Substitutions in a minibinder against a transglycosylase SLT domain-containing protein

The target was a transglycosylase SLT domain-containing protein, or possibly one domain of it. Its site combined helix and loop surfaces, with nonpolar side chains lying among charged ones. All structures and outcomes here came from computation, and none was measured in an experiment.

Target sequence: MASIASKATCIVLASLASAATNTTNTTNTTRIDLNPNAKGACQPTRSGPHACGPNGSQDWLNTGVRGNGWDPPSLDVRNITHIPLKAFYKGVGSPCEKYDRFFKISGMKYDVDPAMLAFIAFHESSCNADAPGPAPGLFQCDPSNCQNGMKQCQRPIMENSDCGAHVLRVALNRAGGNIVYALGLYNGWFTAGDRTGLNGGRGLTEEYPCSGEGRAYRVPPDLNYLHDMLNGWFQGYDMRSEDASTGGTYYCHKH

Starting binder, a helical design of 65 residues: EKTANFLRYLVQEAMEEYKANPDETKEEAIEELEKQLKEFVELGLITEEQAEEAVEILKKLLEEE

A model of the two together, with the target as the first chain:
């Protein structure tokens, strides 16, 4: 269930990906592996307006969105909690298992954890390589990010996977290993002070997503992206279930 | 270095699969890893020597099981 805001968000990330041709030498140039033994900021909860999961509360992940714009908190990717990839395939991620080789090949090429690729693919398309849209395919990769001069890379699936992994690698490099920032960048979030943002340099806020127009386009669930990723798919929870949606659905202020 | 980390990931995954599947023999676990690594060698992502080292690590871990 992709939203129109997801499309606009991908356009912003495409611009950042173009700028990432200036790859920096970071201390985190080695493959970034998810740490299955890490503990998150709080115990998991799948309900309530301030949902908390092993990787931080939704309010913490969205710091600044209700004010002067997103100011991503710092969480090293090596300190997050997640399930093993094969456990993901045995549960909510079962549609993704047939693409396992692509995640592993792309993961090696771009030095990213194959599990992260599987989680992203599930979020983007439910691991449906035929998922439609302006950026069709497994990773919903914007065509401007297709590698090797390709104008479209929904297929071959290997190229779509490489496209998603490349964007993730760029985001991780810009984030210096801060997984909250990296995932936001992947989804096209922009921070406070970003003068290229739509909100006059305030970064992403809830103003548009929670406006009448934003709600009509079902944009408010996009404010759940970080929580859904870090506390949902990474944990093997079905964030489209009634329990998960109650816990993560409510980021707009009520009146 | 990233190659070594990735190969350790694959070996660990193979061990976890072996332990979780009571019907899988040690020989089957080794063959499955060899098959996977062959593709990486053909793609030029690892060398045959690196693939052989990863298989030997799995063999040693299985012997200790």
């Amino acid at each position: 269930m992709a939203s129109i805001a997801s499309k606009a968000t991908c356009i912003v990330l495409a611009s950042l990906a173009s700028a990432a041709t200036n790859t920096t030498n970071t201390t985190n140039t080695t493959r970034i592996d998810l740490n299955p033994n890490a503990k998150g900021a709080c115990q998991p909860t799948r309900s309530g307006p301030h949902a908390c999961g092993p990787n931080g509360s939704q309010d913490w992940l969205n710091t600044g969105v209700r004010g002067n714009g997103w100011d991503p908190p710092s969480l090293d990717v090596r300190n997050i909690t997640h399930i093993p990839l094969k456990a993901f395939y045995k549960g909510v991620g079962s549609p993704c298992e047939k693409y396992d080789r692509f995640f592993k090949i792309s993961g090696m090429k771009y030095d990213v954890d194959p599990a992260m690729l599987a989680f992203i693919a599930f979020h983007e398309s439910s691991c449906n390589a035929d998922a439609p849209g302006p950026a069709p395919g497994l990773f919903q990769c914007d065509p401007s990010n297709c590698q090797n001069g390709m104008k479209q890379c929904q297929r071959p699936i290997m190229e779509n996977s490489d496209c998603g992994a490349h964007v993730l690698r760029v985001a991780l490099n810009r984030a210096g290993g801060n997984i909250v920032y990296a995932l936001g960048l992947y989804n096209g979030w922009f921070t406070a002070g970003d003068r290229t943002g739509l909100n006059g340099g305030r970064g992403l806020t809830e103003e548009y997503p929670c406006s009448g127009e934003g709600r009509a386009y079902r944009v408010p669930p996009d404010l759940n992206y970080l929580h859904d990723m870090l506390n949902g798919w990474f944990q093997g929870y079905d964030m489209r279930s009634e329990d998960a949606s109650t816990g993560g659905t409510y980021y707009c202020h009520k009146h | 270095e990233k190659t070594a980390n990735f190969l350790r990931y694959l070996v660990q995954e193979a061990m976890e699969e072996y332990k979780a599947n009571p019907d899988e023999t040690k020989e089957e676990a080794i063959e499955e890893l060899e098959k996977q690594l062959k593709e990486f060698v053909e793609l030029g992502l690892i060398t045959e020597e690196q693939a052989e080292e990863a298989v030997e690590i799995l063999k040693k871990l299985l012997e200790e099981e």

In the starting model, the binder's first two helices and a loop lay against target residues including K104, I105, M108 and P114. Each trial altered the best design so far and was compared with it.

Trial 1. E39→Y replaced a glutamate in the binder's second helix that formed a salt bridge with target R101. When it came to this substitution, predicted binding got worse. The variant could not be placed reliably on the target, so its contacts were unknown. A neutral tyrosine presumably could not make up for the lost charge pair.

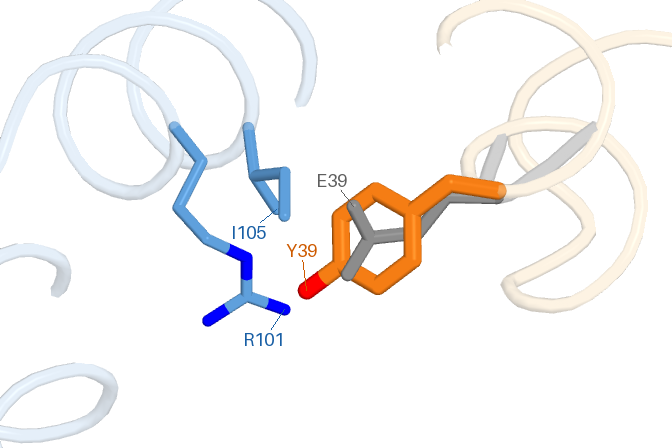
E39→Y overlaid on the earlier pose near target R101 and I105, with the old side chain gray, the new one orange and target residues blue. Only one of the repeated predictions is pictured each time, with dashes for its possible hydrogen bonds; the text goes by what most predictions agree on, which may be fewer bonds.

Trial 2. Y9→N + E16→H changed the first helix, where Y9 rested against target P114 and E16 had no consistent partner. The prediction flagged a loss of affinity and gave no dependable binding arrangement. Removing the aromatic ring from P114 was a plausible cause, although this trial could not separate the two substitutions.

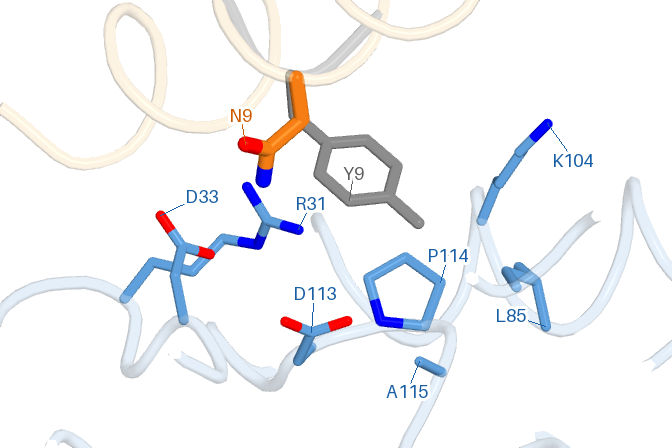
Y9→N overlaid on the earlier pose, with target residues including L85, K104, D113 and P114.

Trial 3. L43→W enlarged a second-helix leucine that touched target I105. With this substitution, the binder was predicted to hold the target less firmly. Its position became uncertain, perhaps because the bulky indole did not fit where leucine had sat.

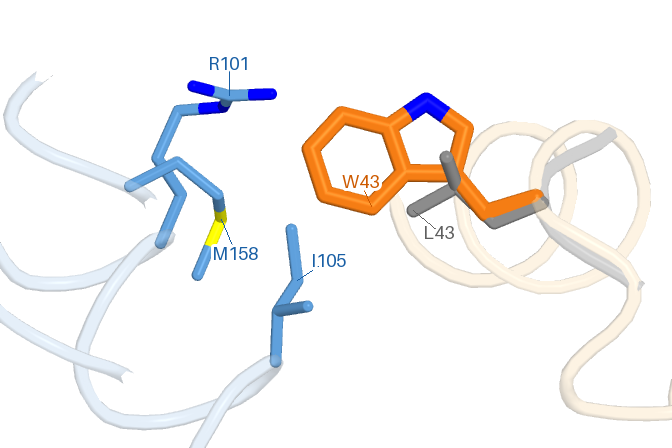
L43→W superimposed on the earlier pose beside target R101, I105 and M158.

Trial 4. Y9→W + Q12→S replaced the tyrosine lying on target P114 and a first-helix glutamine with no lasting contact. The computed verdict was that the pair strengthened binding greatly, and both were carried forward. W9 lay against target L85, K104 and P114 and formed a hydrogen bond with target D113.

The binder also shifted. Its N5 gained a hydrogen bond to target D111, and its L10 left target K104. Binder E13 gave up a salt bridge with K104 and moved away from the like charge of target D100, instead touching target P84 and hydrogen-bonding to the backbone of L85. Tryptophan's broad ring and donor NH offered the likeliest explanation, but a contribution from S12 could not be excluded.

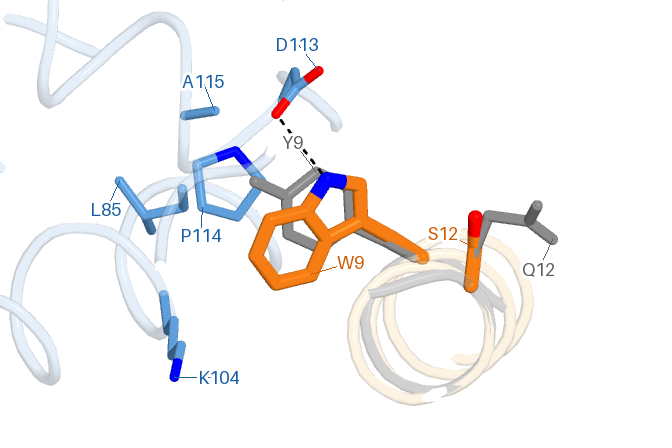
Y9→W + Q12→S, with the old binder laid onto the new pose near target L85, K104, D113 and P114.

Trial 5. N5→K exchanged the first-helix asparagine that hydrogen-bonded to target D111. The variant was expected to bind far less strongly, and no trustworthy complex emerged. A lysine near an aspartate can look attractive, but the short amide probably supplied a geometry that the long, flexible side chain could not.

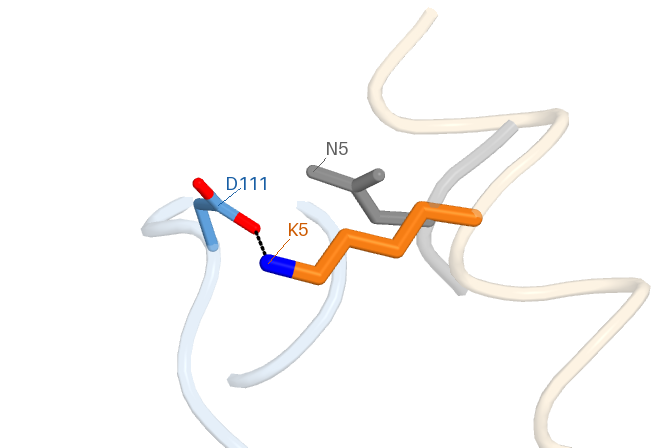
N5→K beside target D111.

Trial 6. F6→Y added a hydroxyl to the first-helix ring nestled against target K104, M108 and P114. For this variant, predicted affinity fell sharply relative to the best design so far. Its contacts could not be assigned. The likely difficulty was that a largely nonpolar niche offered the hydroxyl neither room nor a good partner.

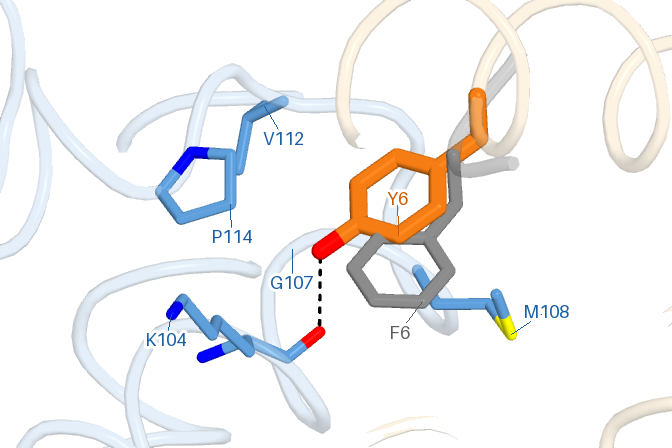
F6→Y among target K104, G107, M108, V112 and P114.

Trial 7. F6→W put a larger ring in place of the same phenylalanine on target K104, M108 and P114. Here, modelled binding got much worse, with no settled position for the binder. Tryptophan kept the aromatic character, so the result suggested a limit on size or shape.

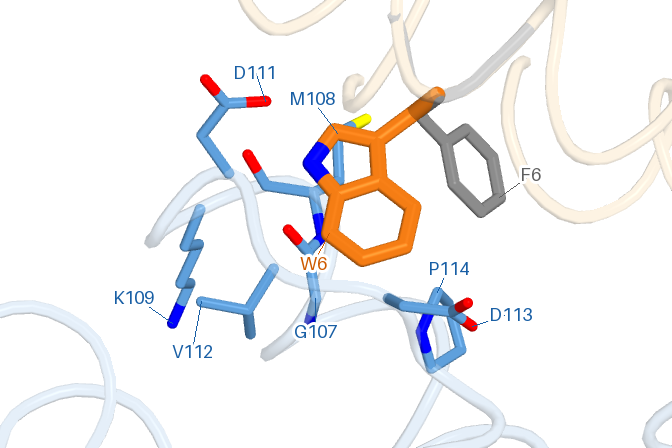
F6→W overlaid on the earlier pose, with target residues including M108, D111 and P114.

Trial 8. E13→L replaced the first-helix glutamate that touched target P84 and L85 and hydrogen-bonded to the L85 backbone. The calculation flagged a large loss of affinity and left the complex unresolved. Leucine could offer nonpolar surface, but its side chain could not accept a hydrogen bond, which may have been what secured this part of the helix.

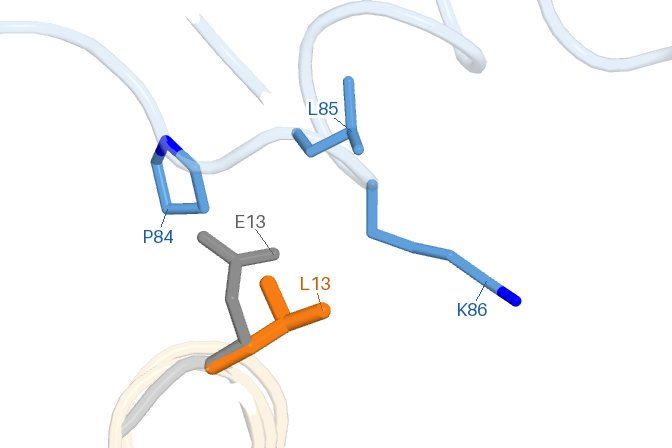
E13→L superimposed on the earlier pose beside target P84, L85 and K86.

Trial 9. E32→L + I46→P altered a second-helix glutamate with no regular target contact and a loop isoleucine that only grazed target M108. With both, the binder was predicted to hold the target far less firmly, and it had no reliable placement. The old contacts did not explain so large an effect. Proline might have distorted the binder's loop, but neither substitution was tried alone.

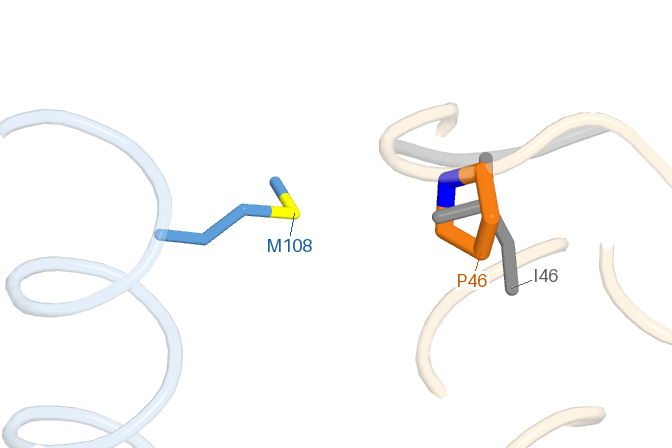
I46→P overlaid on the earlier pose near target M108.

Trial 10. Q36→K replaced a second-helix glutamine that hydrogen-bonded to target K104. The prediction was that this weakened binding greatly. No credible arrangement was available to inspect, but trading a hydrogen-bond acceptor for a positive charge probably set the two lysines repelling each other.

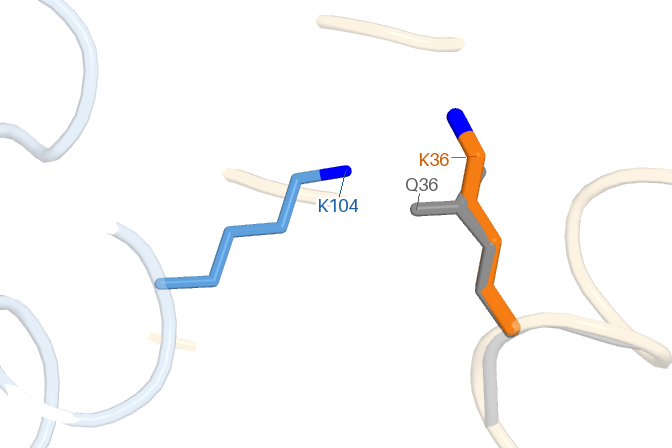
Q36→K laid onto the earlier pose beside target K104.

Trial 11. W9→L + L45→I changed the tryptophan contacting target L85, K104, D113 and P114, along with a loop leucine resting on target I105 and M108. The variant was expected to bind much less strongly, and its contacts were uncertain. Leucine at position 9 lacked both the flat ring and its donor, a likely cost, though the altered branching at position 45 could also have mattered.

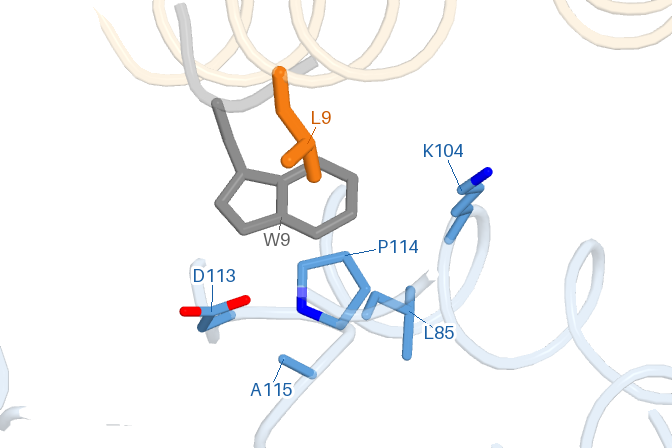
W9→L among target L85, K104, D113, P114 and A115.

Trial 12. Q36→E swapped the amide that hydrogen-bonded to target K104 for a carboxylate of similar size. For this variant, computed affinity rose, and it became the best design so far. E36 lay against K104 and formed a salt bridge with it, while a shift in pose gave binder E13 a hydrogen bond to the backbone of target K86. Attraction to K104 apparently outweighed the nearby negative charge of target D100, a reading consistent with the lysine result in trial 10.

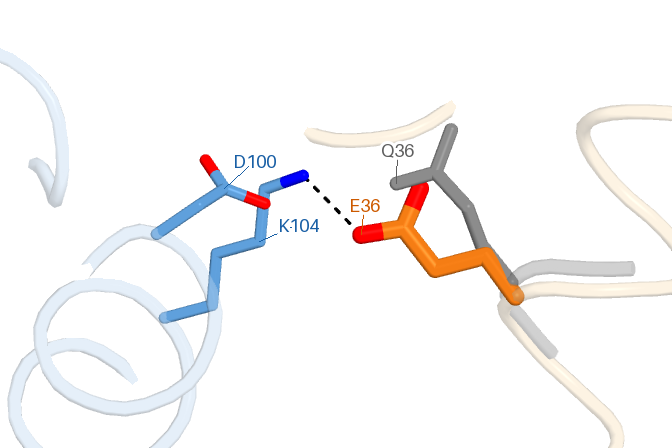
Q36→E with target D100 and K104.

Trial 13. F6→V put a small, branched side chain in place of the ring touching target K104, M108 and P114. When it came to valine, predicted binding got far worse, and no convincing complex formed. Valine probably could not fill the space, suggesting that this niche suited a smaller residue no better than a larger one.

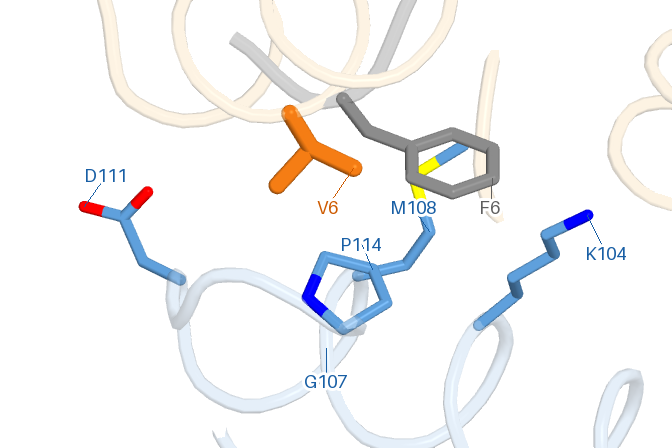
F6→V among target K104, G107, M108, D111 and P114.

Trial 14. W9→R replaced the indole that lay on target L85, K104 and P114 and hydrogen-bonded to D113. The prediction flagged a steep drop in affinity, with the binder's placement in doubt. Arginine could in principle pair with D113, but it likely sacrificed nonpolar packing and brought positive charge close to K104.

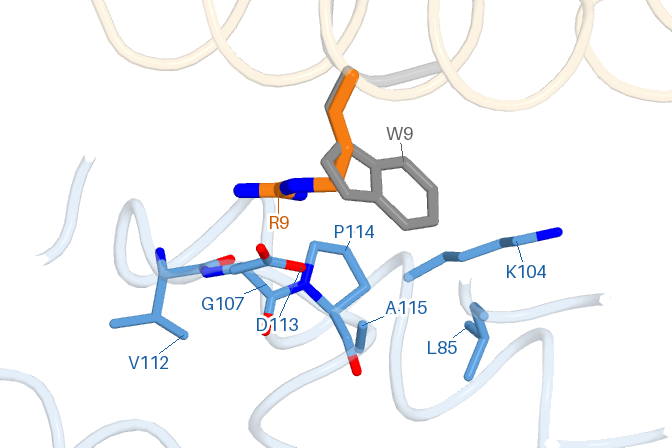
W9→R overlaid on the earlier pose, with target residues including L85, K104, D113 and P114.

Trial 15. F6→W came up again, now in the design carrying E36, where F6 still touched target K104, M108 and P114. With tryptophan, the binder was predicted to hold the target much less firmly. Again it found no dependable position, so the added salt bridge apparently could not offset a poorly fitting ring.

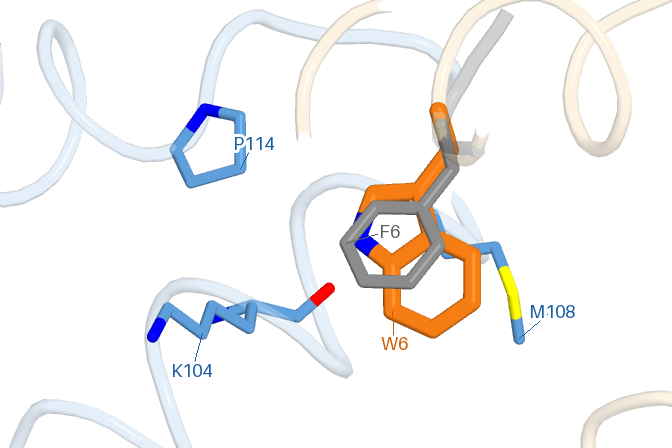
F6→W superimposed on the earlier pose near target K104, M108 and P114.

Trial 16. L45→F introduced a ring at the loop position resting on target I105 and M108. The modelled result was weaker binding. F45 kept both partners, but the binder moved, and its E17 traded a salt bridge with target K90 for one with target K86. The larger side chain may have nudged the binder into a less favorable fit, though the contacts alone did not settle the cause.

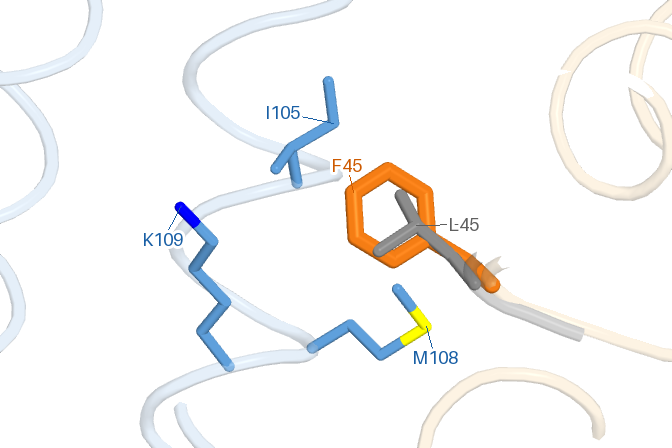
L45→F beside target I105, M108 and K109.

Trial 17. E16→H replaced a first-helix glutamate that by now touched target P84. The variant was expected to bind more strongly, and the substitution was kept. H16 lay against target P36, H82, I83 and P84. As the pose adjusted, binder N5 reached target R31, and W9 gained packing against target D33 and D113. Binder F6 left target P114, while E13 lost its packing on target L85 and its bond to the K86 backbone.

The histidine ring probably covered these target loops better than glutamate did. The same substitution had been part of the losing pair in trial 2, which suggested that either Y9→N caused that loss or H16 needed the later pose to help.

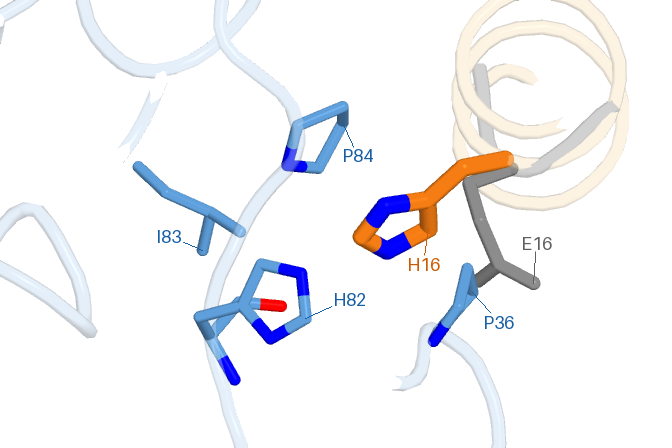
E16→H, with the old binder laid onto the new pose beside target P36, H82, I83 and P84.

Trial 18. T3→V + E52→K changed a first-helix threonine that brushed target M108 and a third-helix glutamate with no persistent target contact. For this variant, predicted affinity fell relative to the best design so far. V3 still only skimmed M108 and K52 found no stable partner, while binder F40 lost contact with target K104. That loss may have contributed, but neither new residue's contacts explained the result.

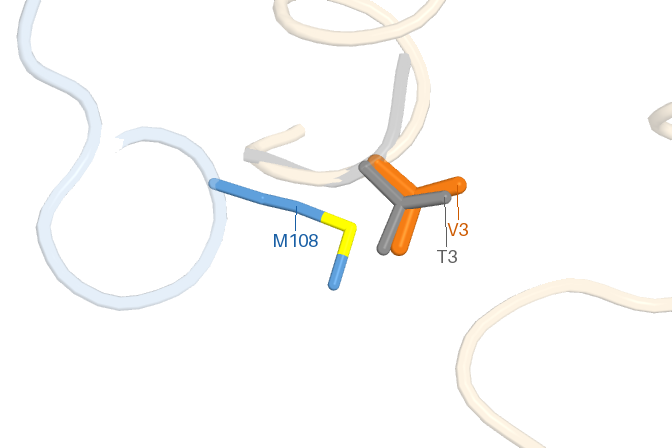
T3→V, with the old binder laid onto the new pose near target M108.

The best design overall came from trial 17 and carried Y9→W + Q12→S + E16→H + Q36→E. Its predicted binding was far better than that of the start, and its interface was modelled with confidence.

Final sequence: EKTANFLRWLVSEAMHEYKANPDETKEEAIEELEKELKEFVELGLITEEQAEEAVEILKKLLEEE

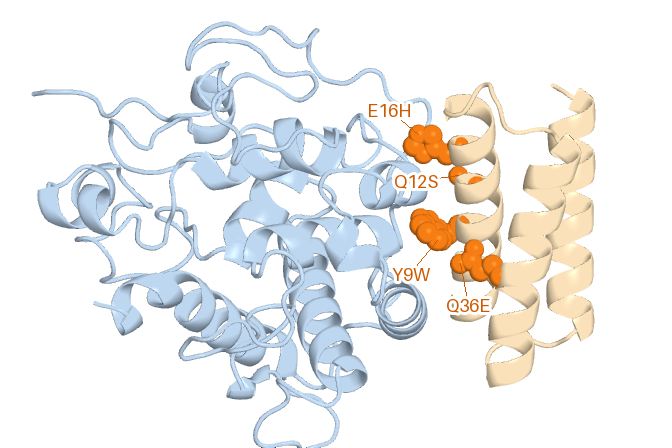
The whole final complex, with the target pale blue, the binder pale orange and side chains that differ from the start as orange spheres.

Taken together, the predictions favored an interface carried mainly by the binder's first helix. They preferred phenylalanine at position 6 against target K104 and M108, tryptophan at 9 among target L85, D113 and P114, and histidine at 16 on the target loops around P36 and P84. Alongside these rings, they favored hydrogen-bonding side chains, with asparagine at 5 for target D111 and glutamate at 13 for the target L85 backbone. Beyond that helix, they preferred glutamate at 36 to pair with target K104 and leucine at 45 over target I105 and M108.

The predictions disfavored making binder position 6 larger, smaller or more polar, placing positive charge at 5, 9 or 36, and putting nonpolar leucine at 13. Bulky aromatics at 39, 43 and 45 also fared worse, and proline at 46 remained suspect, though it was tried only in a pair.